# Substitutions in a nanobody designed against NPr

The target is the phosphocarrier protein NPr from Pseudomonadota.

Target sequence: MTTAVLKIENIKGLHARASAKLVEVVERFDADATVRKDGETASGDSIMGLLMLAASIGTYIEVETRGPDAEPLLAAITALVADKFGEGD

Starting nanobody (numbered sequentially, not by an antibody scheme): QVQLQESGGGLVQPGGSLRLSCAASGLTISNVMASWYRQAPGKERELVATTISRYNFTQYADSVKGRFTISRDNAKNTVSLQMNSLKPEDTAVYYCNLRDIERKRGENYWGQGTQVTVSS

Predicted structure:
């Protein structure tokens, strides 16, 4: 089990496109991700679940990864979030 | 056919340095997630260092931060791990891993490993 707390830094937050990019990253690895915010939980393979978290700029999400690729998946998700989901500000 | 060949391992005294190399054939390293893992006897394989060119991203395990540096040489198609200030707890078989993260079921490649032993 590996976990990280990541700050949302893109202006639009975890909106539809950002959520889709997160799901695409998860699909590359033999691992699962769980994303949590304010007591709500979403699977890293569910765009709708991630959208429902309503994670806006300046807020934090907790990401937990599990499975054979848990560590490299967490590294890739961390990189995506730090890259502001590829959205310039 | 993709093949990865690790080299550069060996026996070194505490405080010493080693440089591991991972030469890839059949795969261009400029567009992959490149990682080094290690596995000590009786322990699970752990991620040591990773670099992702798409995101210009590099991350290290806490146990090696400030001592290890991962790098890429695209011209030589080689990933390297510079290991400084080595400690006995760094003793392990080190594995190079290259992963295509641009395609949905992208392939994941491992080398056969190189032994690093840090002992007096």
């Amino acid at each position: 089990m590996t976990t990280a707390v990541l700050k949302i830094e893109n202006i639009k937050g975890l909106h539809a496109r950002a959520s889709a990019k997160l799901v695409e990253v998860v699909e590359r690895f033999d691992a699962d991700a769980t994303v949590r915010k304010d007591g709500e939980t979403a699977s890293g393979d569910s765009i709708m679940g991630l959208l429902m978290l309503a994670a806006s700029i300046g807020t934090y999400i907790e990401v937990e990864t599990r499975g054979p690729d848990a560590e490299p998946l967490l590294a890739a998700i961390t990189a995506l979030v730090a890259d502001k989901f590829g959205e310039g500000d | 056919q993709v093949q990865l060949q690790e080299s550069g391992g060996g026996l070194v005294q505490p405080g010493g340095s080693l440089r591991l190399s991972c030469a890839a054939s059949g795969l261009t390293i400029s567009n992959v997630m490149a990682s080094w893992y290690r596995q000590a006897p009786g322990k699970e394989r752990e991620l040591v260092a990773t670099t992702i060119s798409r995101y210009n991203f590099t991350q290290y395990a806490d146990s090696v931060k400030g001592r290890f540096t991962i790098s890429r040489d695209n011209a030589k198609n080689t990933v390297s791990l510079q290991m400084n200030s080595l400690k006995p707890e760094d003793t392990a078989v080190y594995y190079c891993n290259l992963r295509d993260i641009e395609r949905k079921r992208g392939e994941n490649y491992w080398g056969q490993g190189t032994q690093v032993t840090v002992s007096s």

All structures and binding outcomes described here are computed predictions, not measurements.

## Trial 1: F57M and R99L

Binder F57 (CDR2) packs against target T78 and A79, while R99 (CDR3) touches target F29 and forms a salt bridge with D69. For F57M with R99L, the model expects binding to rise, and both are kept. M57 lies against target A79, L80 and D83, which binder Y55 vacates, and L99 meets target F29 and P72. Aliphatic side chains may suit these largely nonpolar patches, though neither substitution can be credited alone.

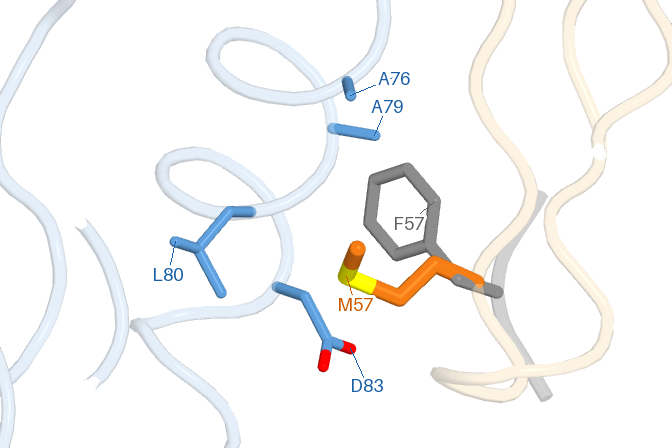
F57M near target A79, L80 and D83, with the old side chain gray, the new one orange and target residues blue. In every panel, a dashed line is a polar contact in that particular model; the discussion ignores those that don't recur across predictions.

## Trial 2: R105Y

Binder R105 (CDR3) forms a salt bridge with target D30 and hydrogen bonds with the backbone of R28, F29 and A31. Predicted binding after R105Y is far worse than that of the running best. The variant cannot be placed with confidence, probably because tyrosine lacks arginine's charge and multiple hydrogen-bond donors.

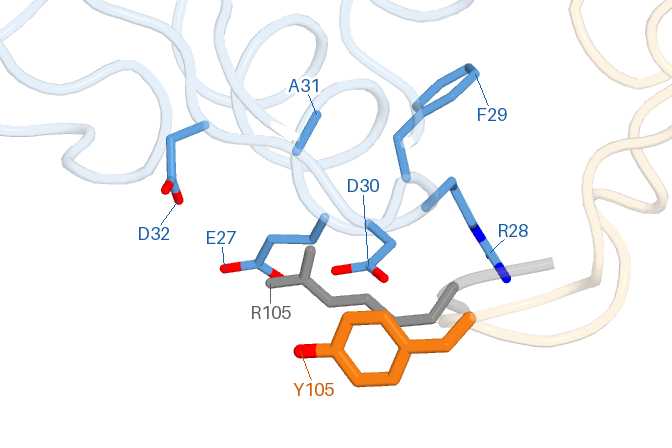
R105Y beside target residues E27 to D32.

## Trial 3: M57I

Binder M57 rests on target A79, L80 and D83. M57I improves predicted binding and is carried forward. Isoleucine touches the same three residues, and its stiffer, branched side chain may settle on the helix at less entropic cost.

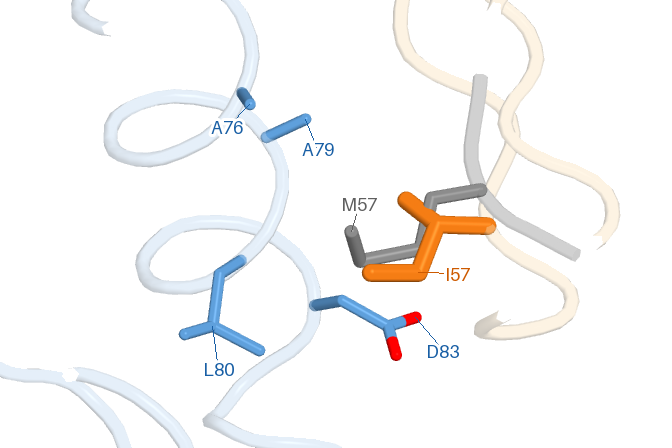
M57I with target A79, L80 and D83.

## Trial 4: Y55D and I101L

Binder Y55 (CDR2) now hydrogen-bonds to target E24 and packs against E24 and V25, while I101 (CDR3) touches target R28 and F29. For Y55D with I101L, the model expects binding to fall sharply. No reliable pose emerges. Aspartate removes the ring and could repel target E24, but the leucine may also contribute.

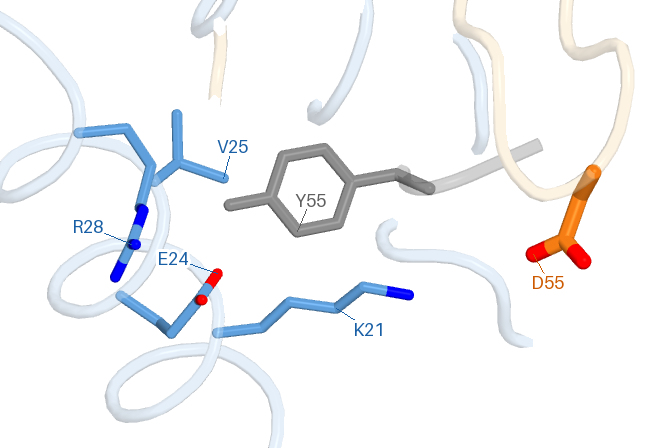
Y55D overlaid on the earlier pose, near target E24 and V25.

## Trial 5: R54K and Y55E

Binder R54 (CDR2) forms a salt bridge with target E24 and lies against the like-charged R28; Y55 contacts target E24 and V25. After R54K and Y55E, predicted binding is far below that of the running best, and the pose is uncertain. Lysine preserves the charge, so suspicion falls on the acid that replaces the ring, although the pair is not separated.

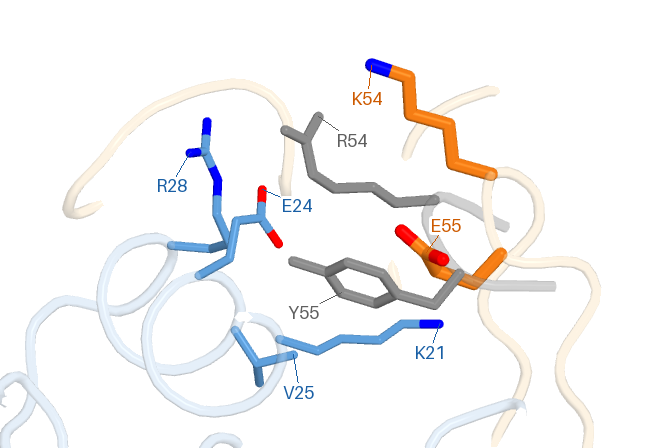
R54K and Y55E overlaid on the earlier pose, near target E24, V25 and R28.

## Trial 6: R103S

Binder R103 (CDR3) only grazes target R28. R103S greatly worsens predicted binding and leaves no dependable pose. So slight a contact does not explain the loss; a large side chain here may help shape the loop.

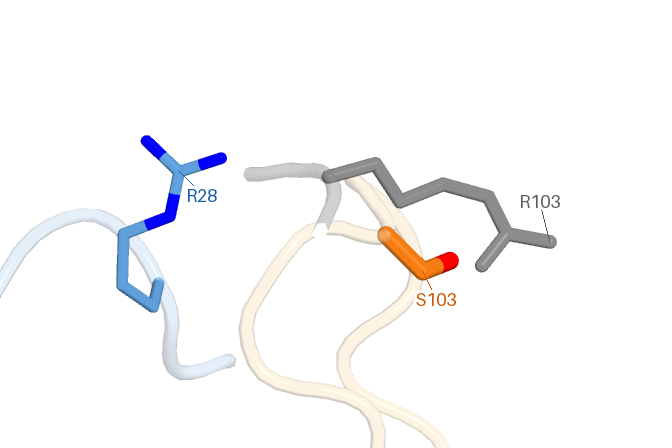
R103S overlaid on the earlier pose, near target R28.

## Trial 7: R54Y and I57S

Binder R54 pairs with target E24, and I57 covers target A79, L80 and D83. For R54Y with I57S, the model expects a steep drop in binding. The binding mode is unresolved. Losing the salt bridge, the nonpolar cover or both could be responsible.

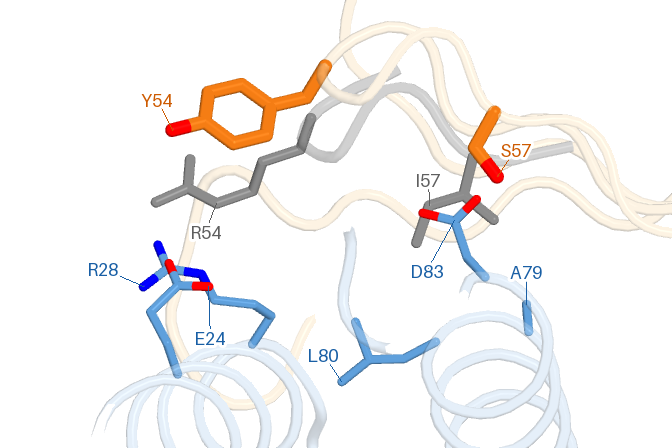
R54Y and I57S overlaid on the earlier pose, near target E24, R28, A79, L80 and D83.

## Trial 8: R103Y and K104R

In CDR3, binder R103 brushes target R28 and K104 packs against target E27. Predicted binding after R103Y and K104R is on par with that of the running best, so neither is kept. Y103 remains marginal, consistent with size mattering more than charge there. R104 gains a salt bridge with target E27 and a hydrogen bond to its backbone, perhaps offset by binder I101 and R105 losing contacts nearby.

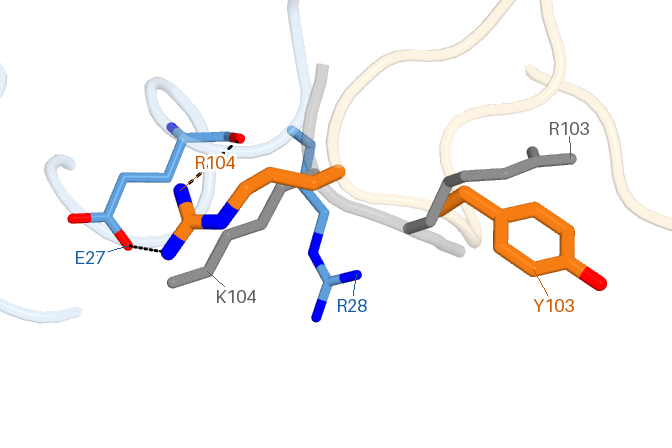
R103Y and K104R with target E27 and R28.

## Trial 9: E102Y

Binder E102 (CDR3) makes a backbone hydrogen bond with target R28. E102Y is predicted to weaken binding greatly. Y102 hardly reaches R28 and the bond disappears. The ring may displace the loop, or the acid may have complemented the arginine-rich surroundings.

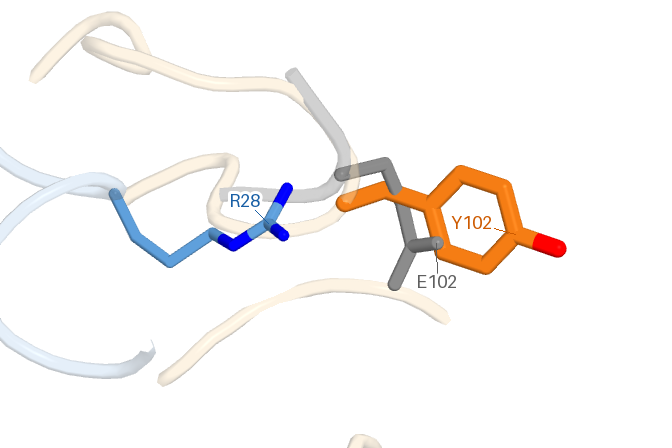
E102Y beside target R28.

## Trial 10: Y55H and R105K

Binder Y55 contacts target E24 and V25, while R105 runs along target E27 to D30 and pairs with D30. For Y55H with R105K, the model expects binding to fall far. It finds no trustworthy pose. An aromatic ring and a positive charge both remain, suggesting that at least one position needs more specific geometry.

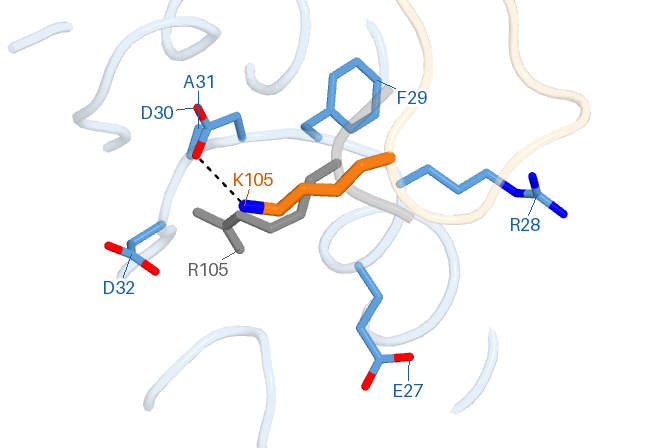
R105K beside target residues E27 to D32.

## Trial 11: R105Y and G106L

Binder R105 holds the salt bridge to target D30, and G106 (CDR3) shares a main-chain hydrogen bond with target R28. With R105Y and G106L, predicted binding is much worse than that of the running best, and placement is again uncertain. R105Y alone had this effect on an earlier design, so little can be inferred about leucine.

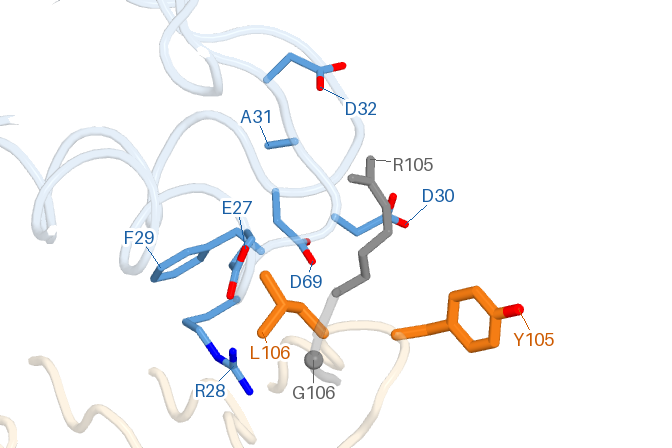
R105Y and G106L overlaid on the earlier pose, near target R28, F29 and D30.

## Trial 12: R105E

Binder R105 packs against target F29 and D30, countering the latter's charge. R105E sharply reduces predicted binding. No convincing pose remains, plausibly because arginine's interactions are lost and an acid now faces D30.

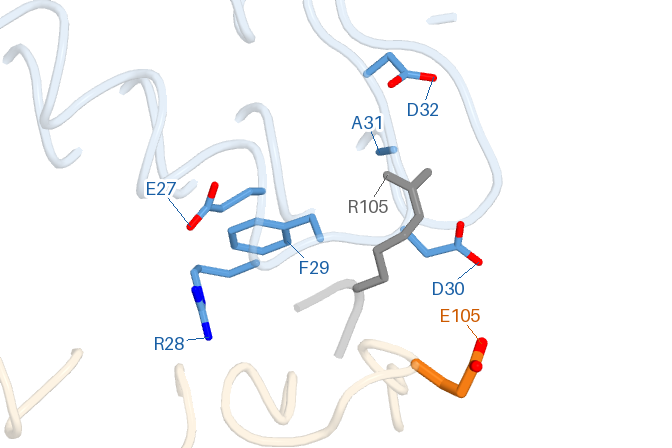
R105E overlaid on the earlier pose, near target F29 and D30.

## Trial 13: Q59N

Binder Q59 (CDR2) touches target A79 and A82. For Q59N, the model expects binding to rise, and the substitution is retained. N59 touches only A79, while binder M33 regains target P72, Y37 hydrogen-bonds to the backbone of target E71, and L99 reaches target D69. The shorter amide may let the binder seat better, although R105 gives up main-chain hydrogen bonds.

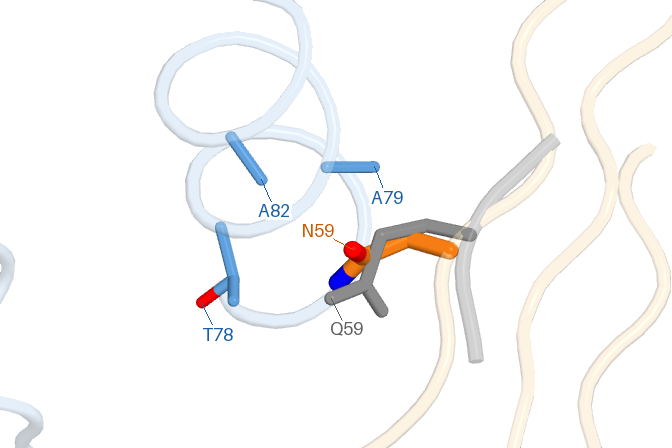
Q59N with target A79 and A82.

## Trial 14: Y55R and N59T

Binder Y55 lies against target E24 and V25, and N59 against target A79. Predicted binding after Y55R and N59T is far worse than that of the running best. The pose is indeterminate, even though arginine could complement E24. Tyrosine's shape may matter more than charge, but threonine could equally be responsible.

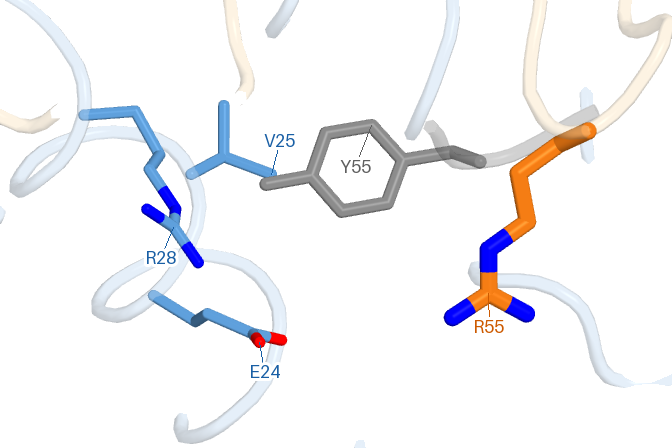
Y55R overlaid on the earlier pose, near target E24, V25 and R28.

## Trial 15: S35V and G106Q

Binder S35 (beside CDR1) barely reaches target A75, and G106 now only skims target D69. S35V with G106Q leaves predicted binding about the same, and neither is adopted. V35 packs against A75, while Q106 touches target F29 and hydrogen-bonds to the R28 backbone. Both positions appear to have room, but the added contacts bring no net gain.

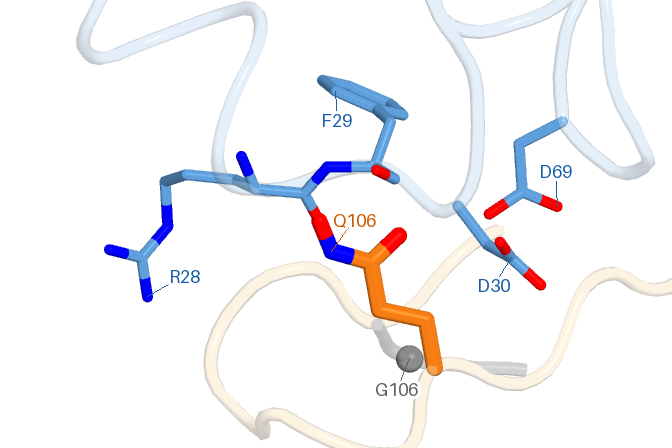
G106Q with target R28, F29 and D69.

## Trial 16: I101E and G106Y

Binder I101 packs against target F29, and G106 has only its slight contact with target D69. For I101E with G106Y, the model expects binding to rise, and both are carried forward. E101 makes no lasting target contact, whereas Y106 packs against target R28 and F29 and forms a main-chain hydrogen bond with R28. The ring plausibly takes over the covering of F29, though its effect is not isolated.

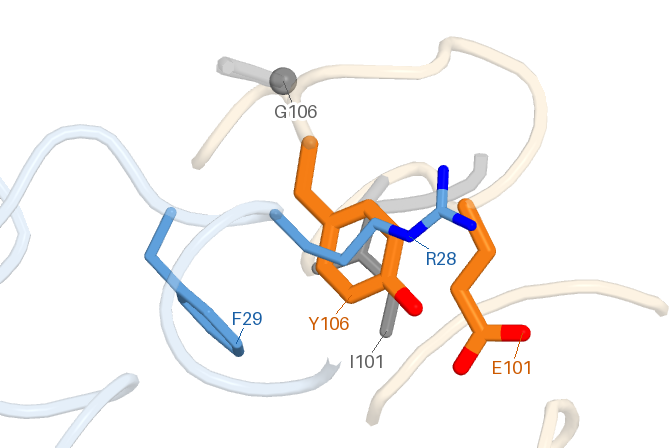
I101E and G106Y with target R28 and F29.

## Trial 17: N59E

Binder N59 rests on target A79. After N59E, predicted binding is far below that of the running best, with no secure pose. Similarly sized glutamine was tolerated earlier, so the likely cause is negative charge near a nonpolar patch and target D83.

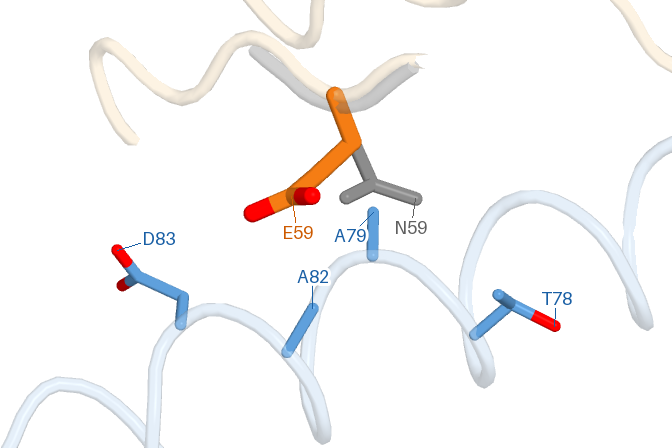
N59E overlaid on the earlier pose, near target A79, A82 and D83.

## Final design

The best design, from trial 16, carries F57I, Q59N, R99L, I101E and G106Y. Its interface is modelled with confidence, and its predicted binding is far better than that of the starting design.

Final sequence: QVQLQESGGGLVQPGGSLRLSCAASGLTISNVMASWYRQAPGKERELVATTISRYNITNYADSVKGRFTISRDNAKNTVSLQMNSLKPEDTAVYYCNLLDEERKRYENYWGQGTQVTVSS

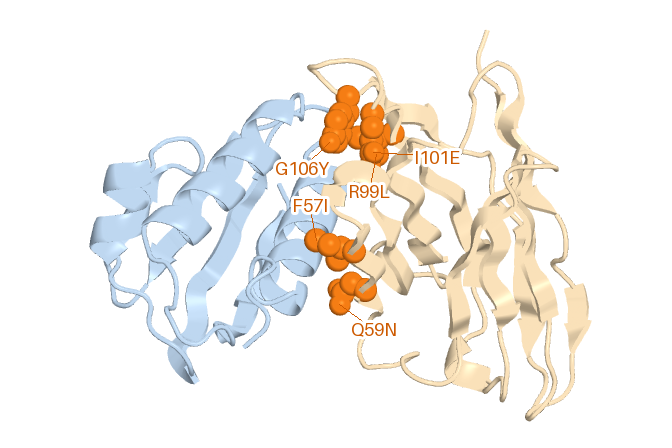
The final complex, with the target pale blue, the binder pale orange and side chains that differ from the start as orange spheres.

## What the target wants from a binder

The predictions favor nonpolar cover of target F29, P72, A75, A76, A79 and L80. Binder M33, L47, I52, I57 and L99 supply it, with isoleucine preferred to methionine at 57 and a short neutral amide alongside at 59. Target R28 and F29 accommodate an aromatic ring at binder 106, favored together with glutamate at 101.

Around this core, the predictions favor arginine at binder 105, pairing with target D30 and bonding to the neighboring backbone. Binder Y37 and R45 engage target E71, and N108 hydrogen-bonds to target D69.

The predictions argue against tyrosine or glutamate at binder 105, glutamate at 59, tyrosine at 102 and serine at 103. Binder R54 and Y55, near target V25 and R28, are also best retained: every variant altering them is predicted to bind far worse, although each carries a second substitution.